User: How can a nanobody grip a surface where greasy side chains sit among hydroxyls and exposed backbone groups? The site spans helices and loops of Endonuclease V from an unclassified Caudoviricetes phage.

Target: MTRINLVPPSELHDKHLRAEYFELPRVFTAVGKLVLKGRTPQHYAHFKEYRFGHGHVSFFYTRLNFLQTRFSLLVHELISRGVNVNRYSIVNSEIPFEWYGVWTPTQQDIDLSRSRINERLEQMGVL

Starting nanobody: EVQLVESGGGLVQPGGSLTLSCAASGFTVSTYFMAWYRQAPGKKRELVAGITTNGRTNYMDSVKGRFTISRDNAKNSVYLQMNSLRAEDTAVYYCAAQDVRTAIGTQYWGQGTLVTVSS

In silico complex, binder last:
Amino acid sequence: MTRINLVPPSELHDKHLRAEYFELPRVFTAVGKLVLKGRTPQHYAHFKEYRFGHGHVSFFYTRLNFLQTRFSLLVHELISRGVNVNRYSIVNSEIPFEWYGVWTPTQQDIDLSRSRINERLEQMGVL
Amino acid sequence: EVQLVESGGGLVQPGGSLTLSCAASGFTVSTYFMAWYRQAPGKKRELVAGITTNGRTNYMDSVKGRFTISRDNAKNSVYLQMNSLRAEDTAVYYCAAQDVRTAIGTQYWGQGTLVTVSS
């Protein structure tokens, strides 16, 4: 299950950091398939909020610029921790520019993300 | 204001060497993710080498052992030493800086410097 966190990667537990790094590129694969089916960003314009569950990934389909920037942050953090990584950037030349929306999380979005991260840490017995 | 100014590009024969320089202003290079990217005609921009805030380096596989990224904090500059150059290394090379302390991390780019490796 793909999950995009909204905290600086330095705050992530190793398990969550690696999971986001491996999962984030799947959004680009999904959008690539939508493009091949003739879909456009307008088909997904109704996903307007960062949320968990239904619509979490779909919200990002039109915000790929945010995801590219986020991916670079994940790479930096992994390298800083001495982790070897095989992918340094997301490559998908078939996705039109119009899908590469920018986005700035609100504080409410960040708080939601951090709350869910803390919940996962408690389930792991780390907190 | 953040600015990045690249220099050192040029024409070189295969097997030759070049040193690219990136002079930074508006921030301290040791506090950002500093990287060199390149873009050849008809290809995507790709990360060539990076140096993290804590000094760890990484390289794309095709340049490992030939290229070295380094940082000089006193000159607030980042360098790319390129040795054993090949025709495949021909590209516009860009210096990039990214603030890694935030969830988004704004990236800044230089204007690029052209490296041509040709007989």
């Amino acid at each position: 299950m793909t999950r995009i966190n909204l905290v600086p990667p330095s705050e992530l537990h190793d398990k969550h950091l690696r999971a986001e790094y491996f999962e984030l590129p799947r959004v680009f694969t999904a959008v690539g398939k939508l493009v091949l089916k003739g879909r456009t960003p307008q088909h997904y314009a109704h996903f307007k909020e960062y949320r968990f569950g239904h619509g979490h990934v779909s919200f990002f389909y039109t915000r790929l610029n945010f995801l590219q920037t986020r991916f670079s942050l994940l790479v930096h953090e992994l390298i800083s921790r001495g982790v070897n990584v095989n992918r340094y950037s997301i490559v998908n030349s078939e996705i039109p520019f119009e899908w590469y929306g920018v986005w700035t999380p609100t504080q409410q979005d960040i708080d939601l993300s951090r709350s869910r991260i803390n919940e996962r840490l408690e389930q792991m017995g780390v907190l | 204001e953040v600015q990045l100014v690249e220099s050192g590009g040029g024409l070189v024969q295969p097997g030759g060497s070049l040193t690219l320089s990136c002079a930074a202003s508006g921030f301290t290079v040791s506090t950002y993710f500093m990287a060199w990217y390149r873009q050849a005609p008809g290809k995507k921009r790709e990360l060539v080498a990076g140096i993290t805030t804590n000094g760890r380096t990484n390289y794309m596989d095709s340049v490992k052992g030939r290229f070295t990224i380094s940082r000089d904090n006193a000159k607030n500059s980042v360098y790319l030493q390129m040795n054993s150059l090949r025709a495949e290394d021909t590209a516009v090379y860009y210096c990039a800086a990214q603030d890694v302390r935030t969830a988004i991390g704004t990236q800044y780019w230089g204007q690029g410097t052209l490296v041509t490796v040709s007989s």

Advisor: It has to cover nonpolar surface while replacing the hydrogen bonds that polar groups make with water. All structures and outcomes here are computed, not measured, and may be mistaken. Numbering is sequential along each chain, and the parent is the best design so far.

User: Binder Thr52 in CDR2 rests on target His76 and Ile79, while Gln107 in CDR3 grazes target Thr69 and Ser72. What about Thr52 to Leu with Gln107 to Glu?

Advisor: Predicted affinity falls sharply. The mutant has no reliable modelled placement, so contacts cannot say which mutation is responsible.

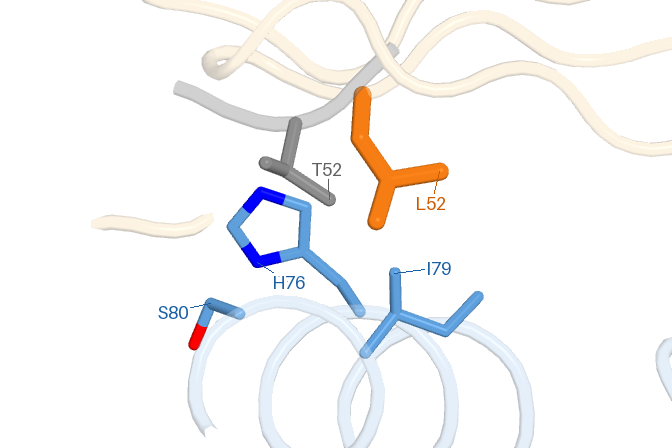
Thr52 to Leu near target His76, Ile79 and Ser80, with the old side chain gray, the new orange and the target blue. Only one of the repeated predictions is pictured each time, with dashes for its possible hydrogen bonds; the text goes by what most predictions agree on, which may be fewer bonds.

User: Binder Asn58 in CDR2 meets target Ile79 and Tyr88, and Ile104 in CDR3 meets target Pro105. Suppose we change Asn58 to Trp and Ile104 to Thr?

Advisor: The pair is predicted to stabilize the complex, and this mutant becomes the parent. Trp58 keeps the same partners, perhaps covering them more fully. Thr104 adds target Phe66 and a backbone hydrogen bond to target Thr69. Either mutation could account for the gain.

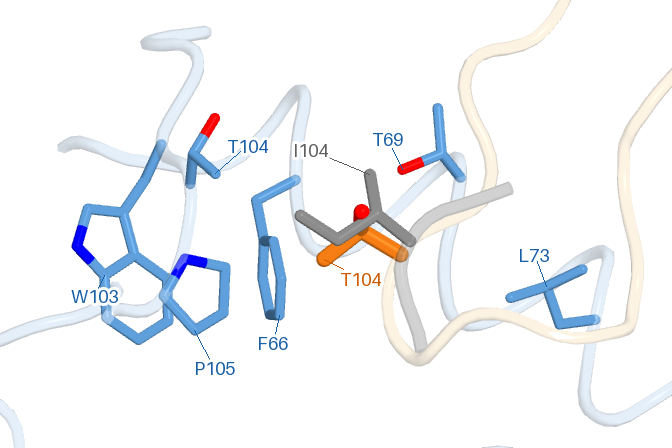
Ile104 to Thr near target Phe66, Thr69 and Pro105.

User: Binder Gln98 in CDR3 hydrogen-bonds to the target's Ser72 and Thr69 backbone, and lies against its Leu73. How does Gln98 to Tyr fare?

Advisor: It is predicted to be damaging. The ring touches target Ser72, but both hydrogen bonds disappear, probably because it cannot reproduce the amide's geometry.

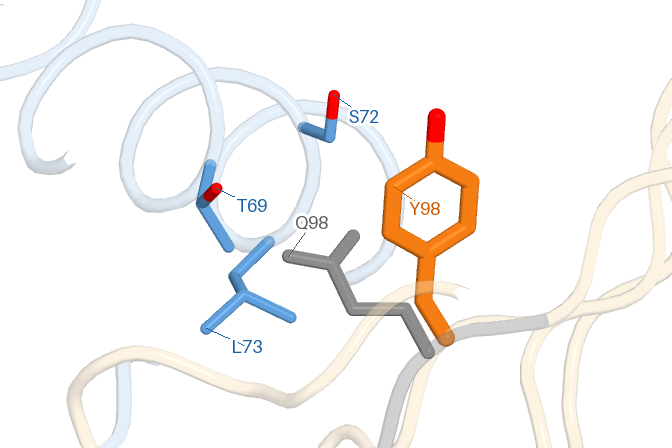
Gln98 to Tyr near target Thr69, Ser72 and Leu73.

User: Binder Phe33 in CDR1 leans on target His76. What does Phe33 to Tyr do?

Advisor: Predicted affinity rises, giving a new parent. The ring still meets target His76, which gains a hydrogen bond from binder Thr53, so the benefit may be indirect.

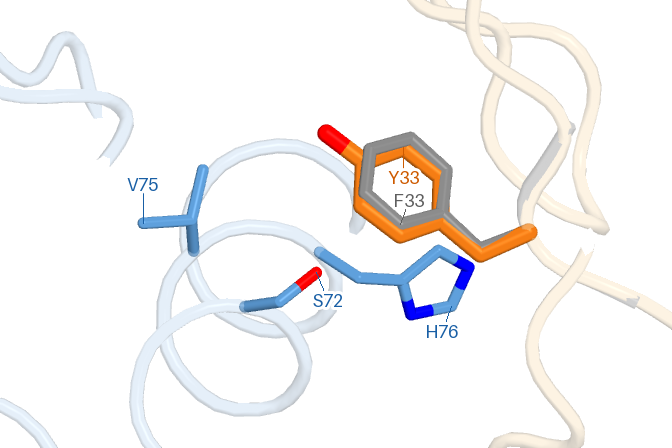
Phe33 to Tyr near target Ser72, Val75 and His76.

User: Binder Thr102 only brushes target Pro8, Pro9 and Leu73. What about Thr102 to Leu together with the hydrogen-bonding Gln98 to Phe?

Advisor: Together they are predicted to destabilize the complex. Leu102 stays peripheral, while Phe98 touches target Ser72 without glutamine's hydrogen bonds. That loss may outweigh contacts gained elsewhere, though the mutations are not separated.

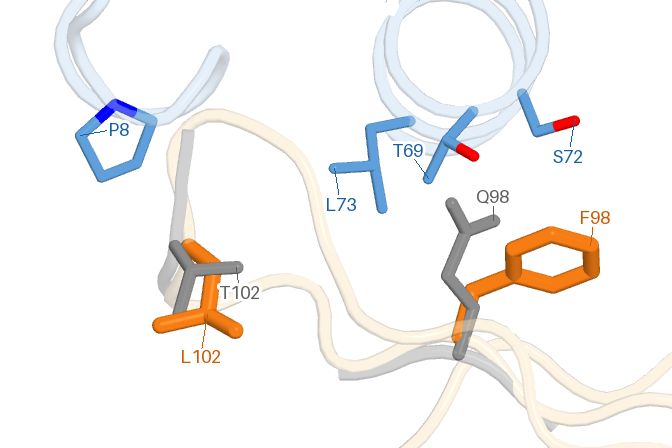
Gln98 to Phe and Thr102 to Leu near target Pro8, Thr69, Ser72 and Leu73.

User: Binder Arg56 in CDR2 lies along target Ile79 and Ser80, hydrogen-bonding to the latter's backbone. And Arg56 to Phe?

Advisor: Predicted affinity falls. Phenylalanine keeps both neighbours but cannot donate that hydrogen bond, which is the likely cost.

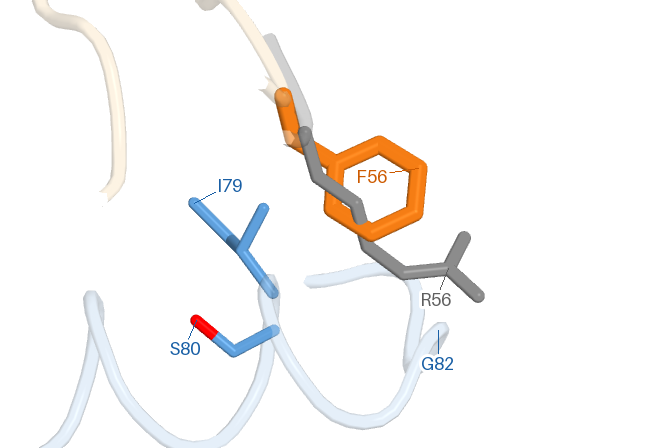
Arg56 to Phe near target Ile79, Ser80 and Gly82.

User: Binder Thr104 contacts target Phe66, Thr69 and Pro105. What if we revert Thr104 to Ile?

Advisor: The reversion is predicted to be tolerated, and the parent keeps threonine. Isoleucine meets the target's own Thr104 and Pro105. Since either residue serves, the earlier gain probably comes from binder Trp58.

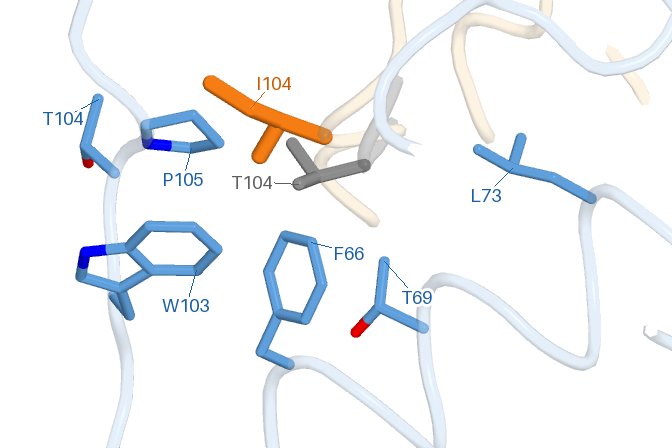
Binder Thr104 to Ile near target Phe66, Thr69, Thr104 and Pro105.

User: Binder Trp58 covers target Ile79 and Tyr88. What follows from Trp58 to Gly?

Advisor: It is predicted to be severely damaging. Glycine hardly reaches either residue, and binder Thr53 loses contacts with target His76. This hydrophobic patch seems to need a substantial side chain, and glycine may also loosen the backbone.

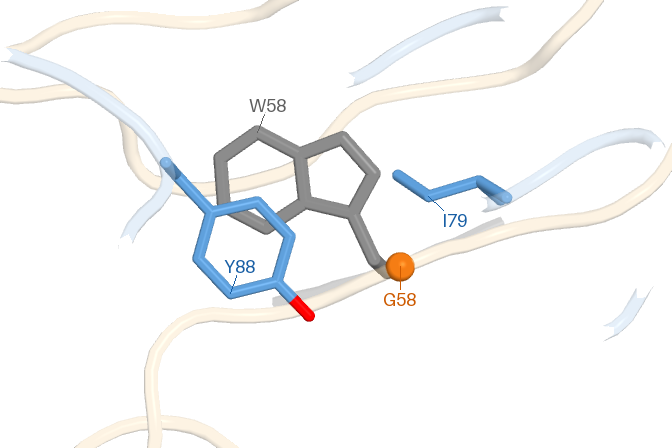
Trp58 to Gly near target Ile79 and Tyr88.

User: And Trp58 to Phe, on that same patch?

Advisor: This mutation is predicted to be advantageous and is carried forward. Phe58 retains both partners, while binder Met60 now reaches target Tyr88 and binder Tyr33 reaches target Ser72. The smaller ring may let its neighbours settle closer.

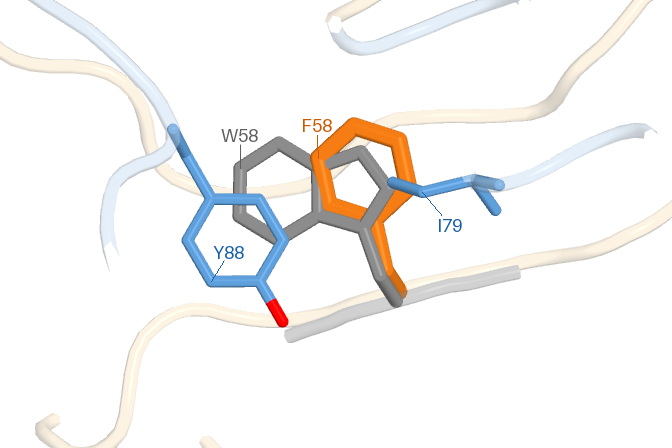
Trp58 to Phe near target Ile79 and Tyr88.

User: Binder Tyr33 now touches target Ser72 and His76. What about Tyr33 to Phe?

Advisor: Predicted affinity is essentially unchanged, so tyrosine stays. Phe33 keeps only target His76. Despite the earlier gain, the hydroxyl seems dispensable in this parent, and the contacts do not explain why.

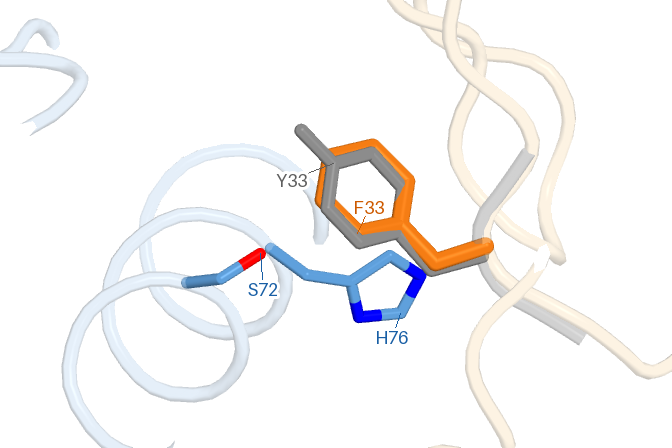
Tyr33 to Phe near target Ser72 and His76.

User: Suppose Tyr33 to Phe comes with Phe58 to Leu, replacing the ring over target Ile79 and Tyr88?

Advisor: The combination is predicted to be tolerated, without displacing the parent. Phe33 meets target His76, and Leu58 holds target Tyr88 but loses Ile79. Hydrophobic bulk apparently can serve here without aromaticity.

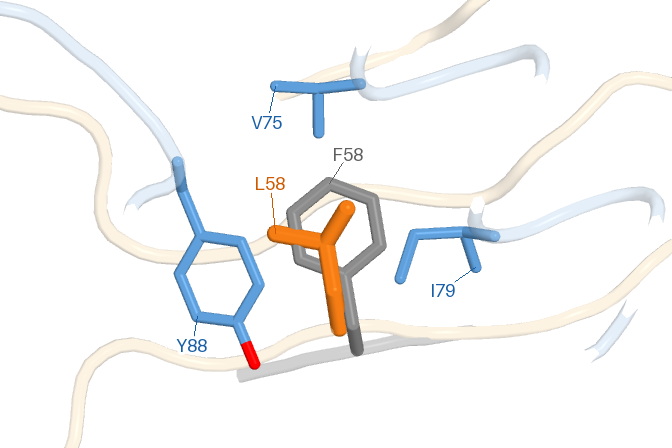
Phe58 to Leu near target Val75, Ile79 and Tyr88.

User: What about Phe58 to Met on that patch, with Gln98 to Thr replacing the amide bonded to target Thr69 and Ser72?

Advisor: Predicted affinity falls. Met58 keeps the patch and adds target Val75, whereas Thr98 merely skims target Leu73. Threonine is probably too short for the hydrogen bonds, although methionine may share the blame.

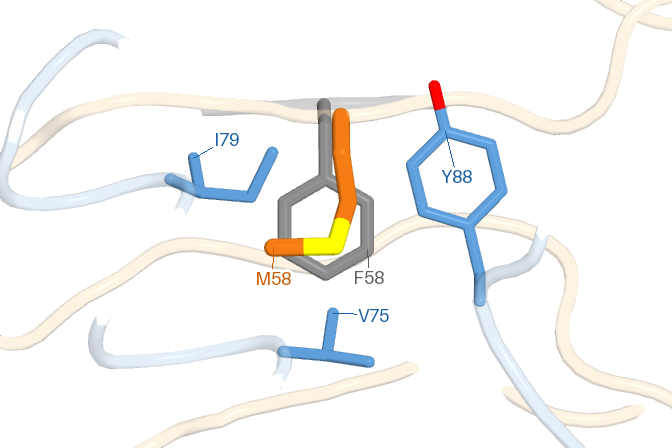
Phe58 to Met near target Val75, Ile79 and Tyr88.

User: Binder Val100 in CDR3 sits against target Leu73 and His76, and binder Tyr33 against target Ser72 and His76. How about Val100 to Pro with Tyr33 to Phe?

Advisor: Predicted affinity holds steady, and the parent stands. Phe33 keeps both partners and Pro100 keeps target His76, suggesting that valine's other contact is expendable.

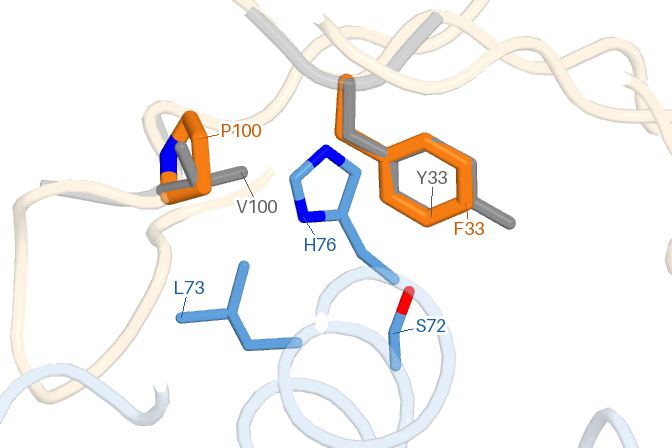
Val100 to Pro and Tyr33 to Phe near target Ser72, Leu73 and His76.

User: Binder Asp99 scarcely reaches target Leu73. What does Asp99 to Ser do?

Advisor: It is predicted to be neutral and is not adopted. Nearby contacts shift, but serine remains just as marginal, which likely explains why removing the charge matters little.

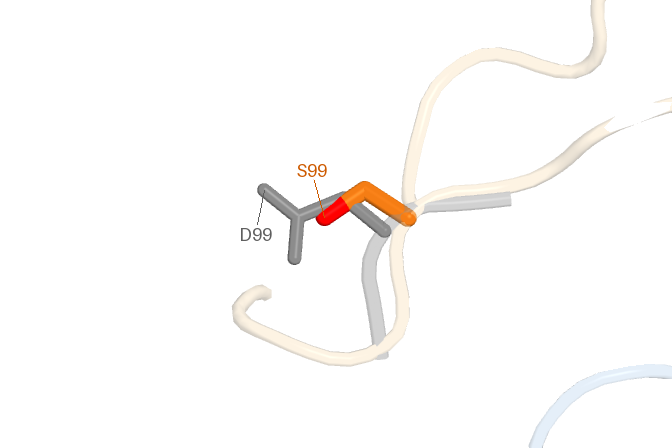
Asp99 to Ser, with no target residue close enough to draw.

User: And Gln98 to His, at the amide that bridges target Thr69 and Ser72?

Advisor: This is predicted to destabilize the complex. His98 only grazes target Ser72 and Leu73, and binder Arg56 loses its hydrogen bond to target Ser80. Polarity alone seems insufficient without glutamine's reach and shape.

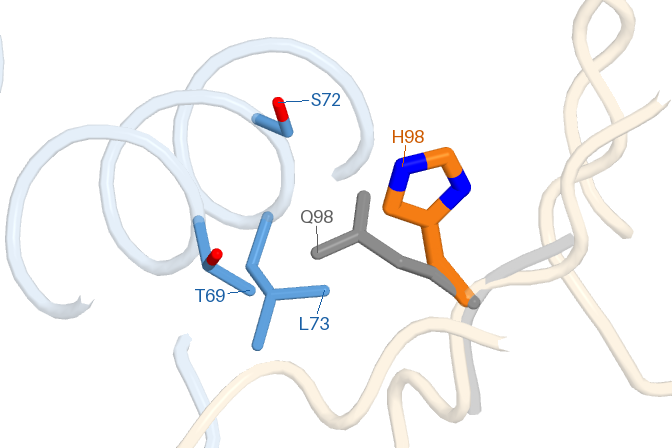
Gln98 to His near target Thr69, Ser72 and Leu73.

User: Which design comes out best?

Advisor: The one carrying Phe33 to Tyr, Asn58 to Phe and Ile104 to Thr. Its predicted binding is far better than the starting nanobody's, and its interface is confidently modelled.

Final nanobody: EVQLVESGGGLVQPGGSLTLSCAASGFTVSTYYMAWYRQAPGKKRELVAGITTNGRTFYMDSVKGRFTISRDNAKNSVYLQMNSLRAEDTAVYYCAAQDVRTATGTQYWGQGTLVTVSS

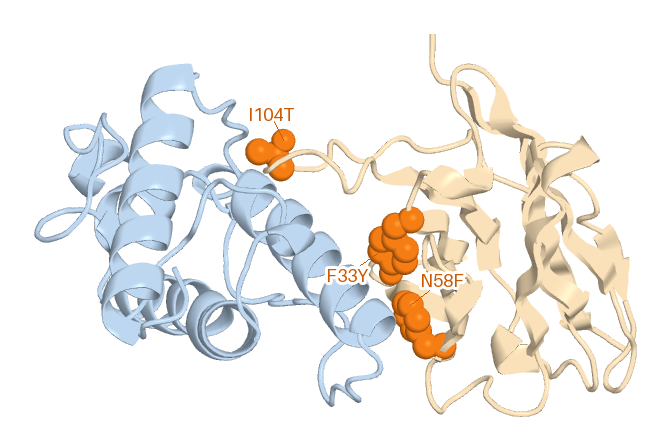
The final complex, with the target pale blue, the binder pale orange and the changed side chains as orange spheres.

User: What does this target want from a binder?

Advisor: The predictions favor hydrophobic bulk at binder position 58, over target Ile79 and Tyr88: phenylalanine beats tryptophan, and leucine appears acceptable. They also favor keeping binder Gln98 for its hydrogen bonds to target Thr69 and Ser72, and binder Arg56 for the backbone of target Ser80. Target His76 is held by binder Thr52 and Thr53 and by a ring at position 33, either tyrosine or phenylalanine in the final setting.

Binder positions 99, 100 and 104 accept the alternatives tried. The predictions argue against glycine at 58, phenylalanine at 56, replacing Gln98, and combining Leu52 with Glu107.